The target was deoxycytidylate deaminase, an enzyme that converts dCMP to dUMP, here in a sequence from a bony vertebrate that may cover only one domain. Its binding site lay along one helix, flanked by loops and a segment near the C-terminus. The starting binder was a 73-residue miniprotein that met this surface with two helices. All structures and binding outcomes here were computed, not measured in an assay.

Target sequence: MYFKTCPVANQLNSCPSYQREDILESAQYFMGVALLAAQRSRDPSTQVGACIVNEEKKIVGVGYNGMPNGCGDDTLPWRRSGDNPVETKYFYVCHAELNAIMNKNSADLKGCTIYVTLFPCNECSKLLIQAGIKNVIYLSDKYHDDEKTVASRWMLDLAGIPYQNSFVRMKAVG

Starting binder sequence: LSESFRKAILQAFKQYRGIVKDYLKENGLDSKEDKKDARQYIKMFRDVFKVFAGGDAEVNAQLDAIFADQSFL

Structure prediction before any mutation:
């Protein structure tokens, strides 16, 4: 017996099946978790978060971009460019997807969905495929035309892994 | 809520708002209807972050102020 259909609606506590309906939808919640995870990143230019969810809608991994464990975020370089590539972040930084996968608290990630704040680069797309991720939901496609992003889409397409922008329904609703 | 968590909530919402703006720009979505839809997504995530704020009145007011900035889009 539900509160709205309960014959004694004046007595909320007497309806054993009463439930609150003003709740946060799951996809919004998981992307919110990814956005909060990004706030842990020490990267001054780009903060990325990722949240991996299993088929039962349980979070099984969370990550953000950062230096490898034990390497010291205040030691390895965070800058994006320089004459010597060894002095840039790109040789060292672990992406949010990698960290979310490595931080998993499940035996495997087969069939999971990843929520990520930035579309995965080519290296992370390989990890997602090998981990058995079945669906990618992303917020930003900032580097859509970049060669690494083109490669990512090609690999995900070949692997039969759908990827969907969180805003795709903006046009359909409008 | 701790000071650092309050800051993280506000920064996450600002990041989301910036991503919505970039999405509109990158896809040539500049009509009144496109901006109205974008504001609905931003409003939705203001409410997401109000849930994470757990009823903190100061954070909720700051989230509302960030959302109310009509000049952003």
């Amino acid at each position: 017996m539900y509160f709205k259909t309960c014959p004694v609606a004046n007595q909320l506590n007497s309806c054993p099946s009463y439930q609150r309906e003003d709740i946060l939808e799951s996809a919004q919640y998981f992307m919110g978790v990814a956005l909060l995870a990004a706030q842990r990143s020490r990267d001054p230019s780009t903060q990325v978060g990722a949240c991996i969810v299993n088929e039962e809608k349980k979070i099984v991994g969370v990550g953000y971009n950062g230096m490898p464990n034990g390497c010291g975020d205040d030691t390895l370089p965070w800058r994006r460019s320089g004459d010597n590539p060894v002095e840039t972040k790109y040789f060292y930084v672990c992406h949010a997807e990698l960290n979310a996968i490595m931080n998993k608290n499940s035996a495997d990630l087969k069939g999971c969905t990843i929520y990520v704040t930035l579309f995965p680069c080519n290296e992370c797309s390989k990890l997602l495929i090998q981990a058995g991720i079945k669906n990618v939901i992303y917020l930003s496609d900032k580097y859509h035309d970049d060669e690494k992003t083109v490669a990512s889409r090609w690999m995900l397409d070949l692997a039969g892994i759908p990827y969907q922008n969180s805003f795709v329904r903006m046009k359909a609703v409008g | 809520l701790s000071e650092s968590f309050r800051k993280a909530i506000l920064q996450a919402f600002k990041q989301y708002r910036g991503i919505v703006k970039d999405y509109l720009k990158e896809n040539g979505l500049d009509s009144k209807e496109d901006k109205k839809d974008a504001r609905q997504y931003i409003k939705m995530f203001r409410d997401v972050f109000k849930v994470f704020a757990g009823g903190d009145a100061e954070v909720n007011a700051q989230l509302d102020a960030i959302f109310a900035d009509q000049s952003f889009l």

Each mutant was built on the working design, the best binder up to that point, and compared with it.

The first mutant combined Gln15→Leu in the binder's first helix with Phe52→Leu in its second, a pair predicted to strongly disfavor complex formation. Gln15 had hydrogen-bonded to target Gln39 and the backbone of target Gln47, whereas leucine, unable to do so, rested against target Leu35. Phe52 had covered target Tyr29, Gly32, Val33 and Leu36, but its smaller replacement only grazed Tyr29 and Gly32. Either loss could explain the result, and neither mutation was kept.

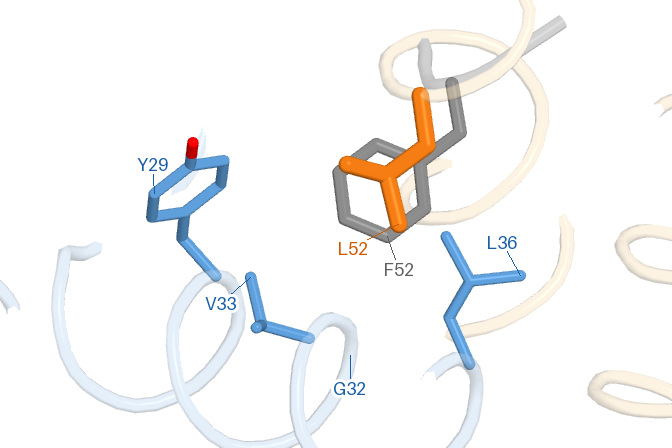
Phe52→Leu beside target Tyr29, Gly32, Val33 and Leu36, with the old side chain gray, the new one orange and target residues blue. The close-ups each come from a single predicted structure, whose polar contacts are dashed; the description keeps to bonds found in a majority of the models.

Ile19→Leu, in the first helix, made the modelled interaction much weaker. Isoleucine had lain against target Leu139, Ser140 and Phe167, while leucine reached only Leu139. Binder Tyr23 gained a contact with target Asn165, evidently without compensating. The two isomers differ in where they branch, so shape probably mattered as well as hydrophobicity. Ile19 stayed.

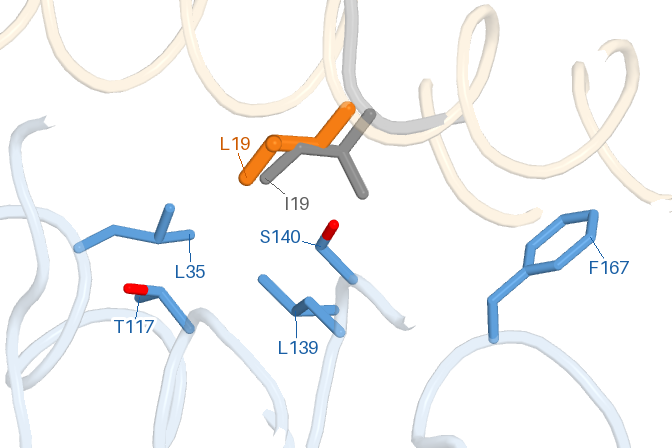
Ile19→Leu with target Leu35, Thr117, Leu139, Ser140 and Phe167.

Ala12→Arg was computed to be a sharply affinity-reducing change. Alanine's methyl group had nestled from the first helix against target Leu35, Leu36 and Gln39. The mutant could not be placed reliably on the target, so its contacts were unknown, but a long, charged side chain plausibly had no room there. Alanine was retained.

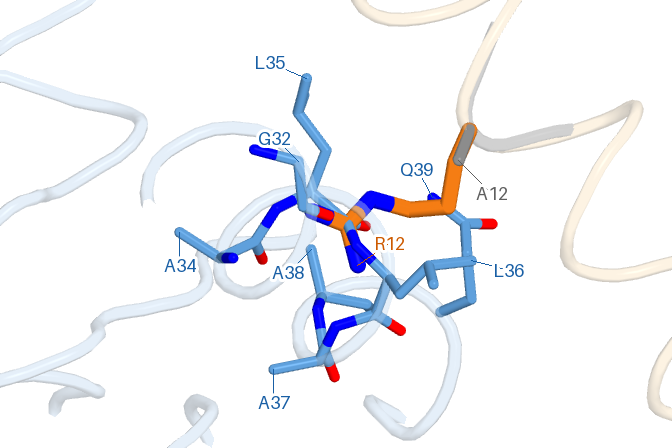
Ala12→Arg, overlaid on the earlier design's pose, near target Leu35, Leu36, Gln39 and their neighbors.

When Gln11→Phe was set against the working design, the predicted advantage went to the working design. Both side chains at this first-helix position merely brushed target Gln39. The aromatic ring found no new partner, but the contacts did not explain why it did worse. It was discarded.

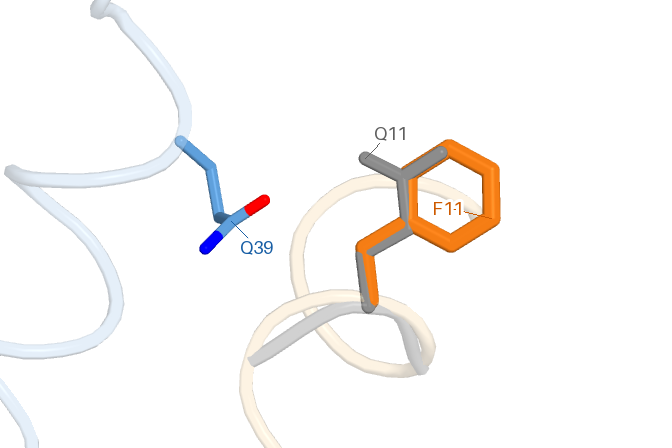
Gln11→Phe beside target Gln39.

For Gln11→Leu together with Glu26→Gln, the takeaway was that predicted binding improved. Leucine settled against target Gln39, which glutamine had only skimmed. Farther along the first helix, Glu26 had been in marginal contact with target Asp141 and Lys142, and Gln26 now hydrogen-bonded to the Asp141 backbone. The amide supplied a hydrogen-bond donor and removed a negative charge near an aspartate, both plausible benefits, although this mutant could not separate the two mutations. It became the working design.

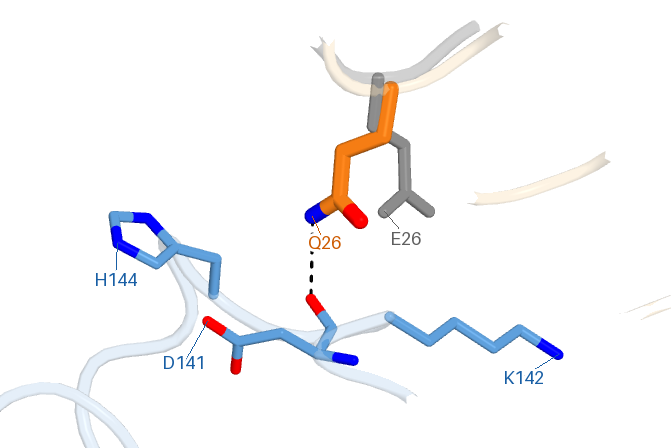
Glu26→Gln with target Asp141, Lys142 and His144.

Leu11→Asn likely left complex formation about unchanged. The shorter, polar asparagine made only glancing contact with target Gln39, while binder Tyr23 picked up target Asn165. Since leucine's closer fit could be given up so cheaply, Gln26 may have supplied most of the preceding gain, though it was never tested alone. Leu11 remained.

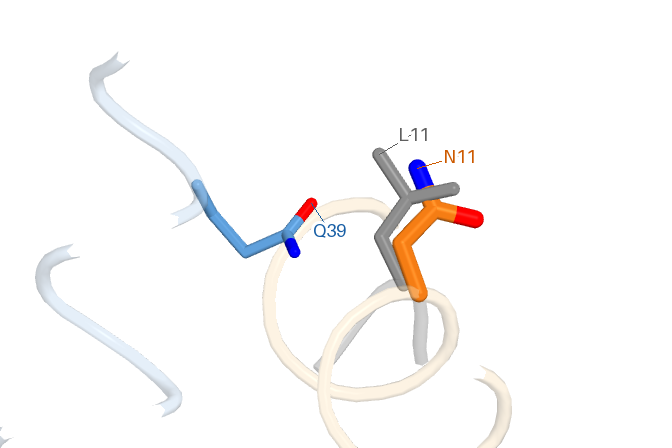
Leu11→Asn next to target Gln39.

Tyr41→Phe, in the second helix, made the predicted interaction neither stronger nor weaker. Removing the hydroxyl eliminated a hydrogen bond to the backbone of target Phe167, but the ring still leaned on target Phe167 and Met170. The bond apparently added little overall, perhaps because a hydroxyl must shed water to form it. The working design kept its tyrosine.

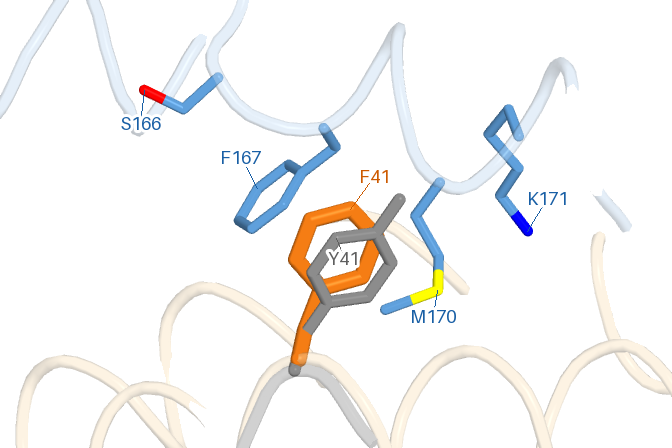
Tyr41→Phe with target Ser166, Phe167, Met170 and Lys171.

Tyr23→Glu, in the first helix, was an affinity-reducing change in the model. Tyrosine had rested on target Phe167. Glutamate kept that contact, added target Ser140 and hydrogen-bonded to the backbone of target Asp141, while binder Val48 gained target Gln28. The added contacts were possibly outweighed by losing an aromatic ring and putting a negative charge near Asp141. The mutation was dropped.

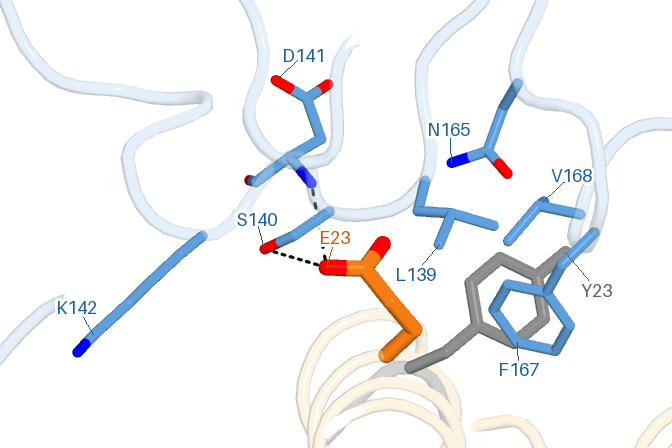
Tyr23→Glu among target Ser140, Asp141, Phe167 and nearby residues.

Between Tyr16→Leu and the working design, the computed advantage lay with the mutant. From the first helix, tyrosine had contacted target Leu35, Leu139 and Phe167, and leucine kept the two leucines. The surrounding interface shifted too: binder Phe5 gained target Leu36 and binder Tyr23 gained target Asn165 and Val168, while binder Ile19 and Val20 lost Phe167 and binder Phe49 lost Leu36. A wholly nonpolar side chain may have suited this greasy patch better than one tipped with a hydroxyl. Leu16 was carried forward.

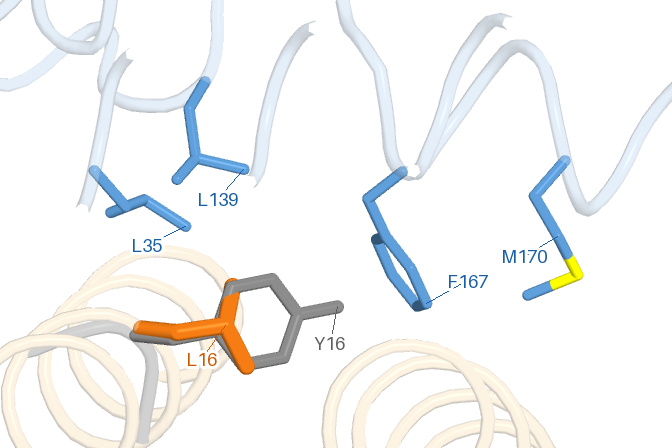
Tyr16→Leu with target Leu35, Leu139, Phe167 and Met170.

With Asp47→Ser and Phe49→Met, both in the second helix, predicted binding deteriorated. Position 47 hardly met target Leu24 in either form. Phe49 had spanned target Gly32 and Leu35, but methionine held only Leu35. Binder Phe45 also lost Gly32, and binder Tyr23 lost target Asn165. Glycine leaves a helix surface open for a flat ring, making the loss of phenylalanine a reasonable but unproven cause. Both mutations were set aside.

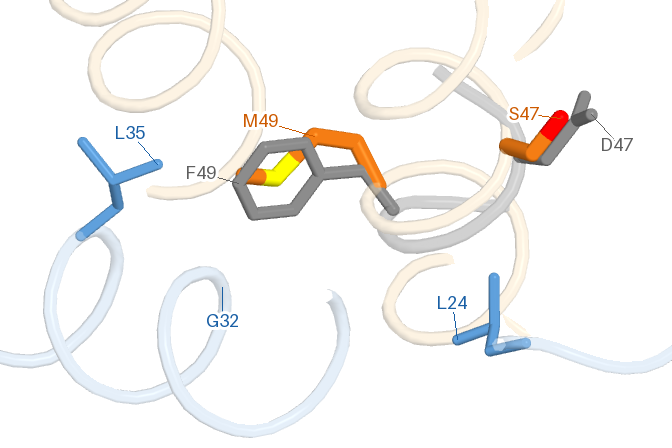
Phe49→Met and Asp47→Ser with target Leu24, Gly32 and Leu35.

Phe45→His, also in the second helix, was expected to leave complex formation largely unaffected. Phenylalanine had touched target Gln28, Met31, Gly32 and Leu35. The smaller, more polar histidine retained only Gln28, and binder Phe49 lost Gly32 as well. The contacts did not explain this tolerance, which cautioned against treating every contact as essential. Phe45 stayed in place.

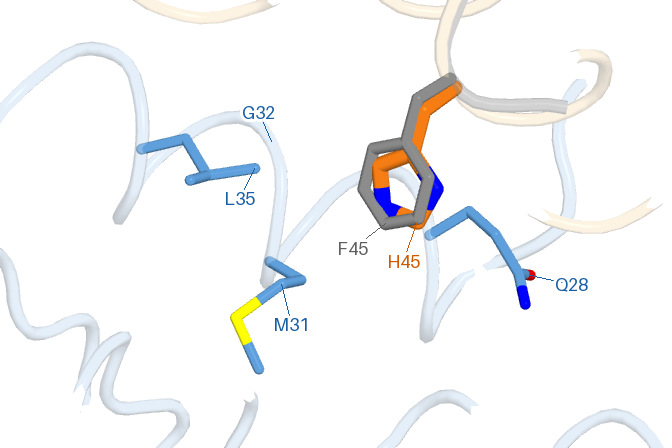
Phe45→His with target Gln28, Met31, Gly32 and Leu35.

Ala8→Pro in the first helix, paired with Asp37→Asn in the second, made the computed interaction weaker. Position 8 still met target Gln39, and position 37 still met target Phe167 and Lys171. However, binder Phe5, Leu11 and Phe49 lost target Leu36, Gln39 and Gly32, respectively. Proline lacks the backbone NH that a helix uses and may have distorted the first one, while asparagine gave up a negative charge beside Lys171. Either could have been responsible, and the pair was not adopted.

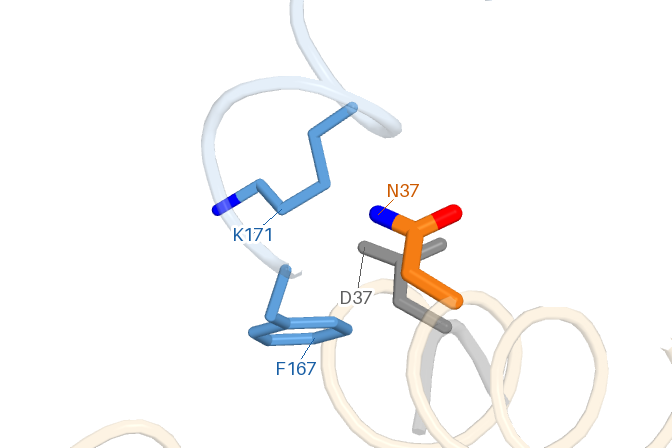
Asp37→Asn beside target Phe167 and Lys171.

Tyr41→Phe, now made in the design carrying Leu16, was predicted to be an affinity-enhancing change. In this background, tyrosine had contacted target Leu139, Ser166, Phe167 and Met170 and hydrogen-bonded to Ser166. Phenylalanine kept all but the hydrogen bond, and binder Tyr23 lost target Val168. With the ring now reaching Leu139, its surroundings may have been more hydrophobic and a hydroxyl less welcome. A previously neutral mutation had thus become useful after a change elsewhere, and Phe41 joined the working design.

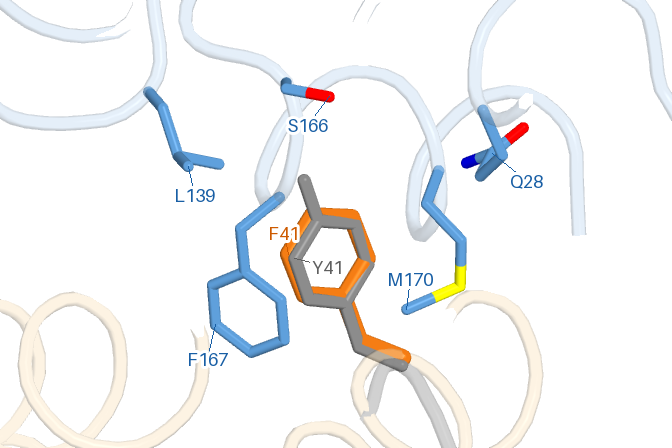
Tyr41→Phe with target Gln28, Leu139, Ser166, Phe167 and Met170.

Leu16→Phe against the working design was roughly a tie in predicted binding. Both side chains sat against target Leu35 and Leu139. Binder Gln15 gained a hydrogen bond to target Gln47, while binder Phe49 lost target Gly32. Since a ring was acceptable here, tyrosine's earlier drawback may have been its hydroxyl rather than its bulk, although position 41 had changed in the meantime. Leucine was kept.

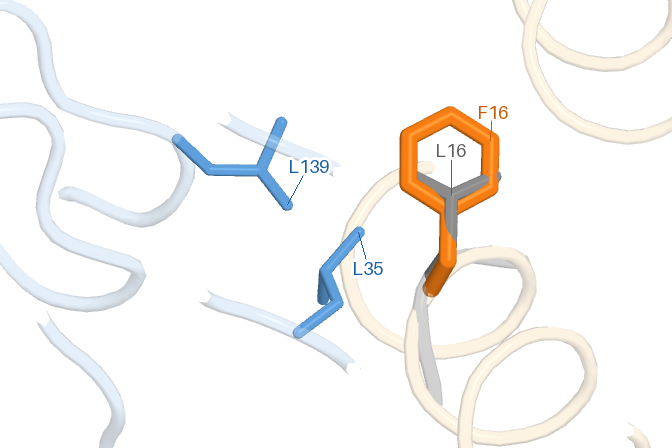
Leu16→Phe with target Leu35 and Leu139.

With Ser4→Glu, modelled binding held steady. Neither residue, near the start of the first helix, made lasting contact with the target, so the new charge presumably faced solvent. Serine was left as it was.

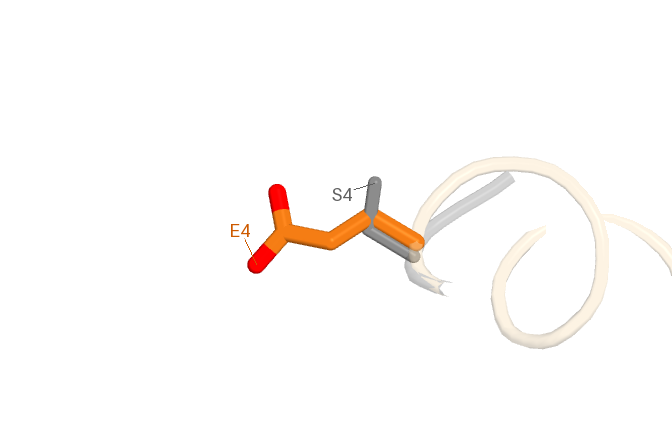
Ser4→Glu, with no target residue near enough to be drawn.

The best design overall carried Gln11→Leu, Tyr16→Leu, Glu26→Gln and Tyr41→Phe. It was predicted to bind far better than the starting binder, with a confidently modelled interface.

Final binder sequence: LSESFRKAILLAFKQLRGIVKDYLKQNGLDSKEDKKDARQFIKMFRDVFKVFAGGDAEVNAQLDAIFADQSFL

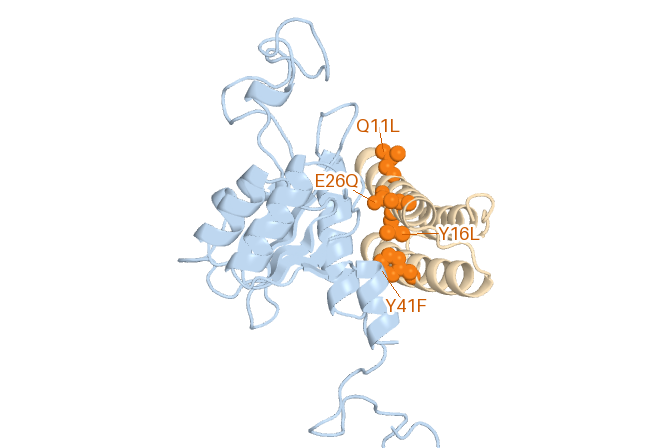
The final complex, with the target pale blue, the binder pale orange and side chains that differ from the start shown as orange spheres.

Taken together, the predictions favored a close-fitting, mostly nonpolar binder surface over target Leu35, Leu139, Phe167 and Met170. On the binder, that meant a small alanine at position 12, leucine or phenylalanine at 16, isoleucine at 19, tyrosine rather than glutamate at 23 and, once Leu16 was present, phenylalanine at 41. Evidence from paired mutations, and therefore less certain, supported phenylalanines at binder positions 49 and 52 over the target helix around Gly32, Gln15 bonding to target Gln39 and Gln47, and a neutral Gln26 bonding to the backbone of target Asp141.

Binder positions 4, 11 and 45 tolerated the polar substitutions tried, although phenylalanine at 11 was disfavored. The predictions argued most strongly against arginine at 12, leucine at 19, and replacing both Gln15 and Phe52 with leucine. More tentatively, they argued against proline in the first helix, negative charge near target Asp141 and tyrosine hydroxyls near target Leu139.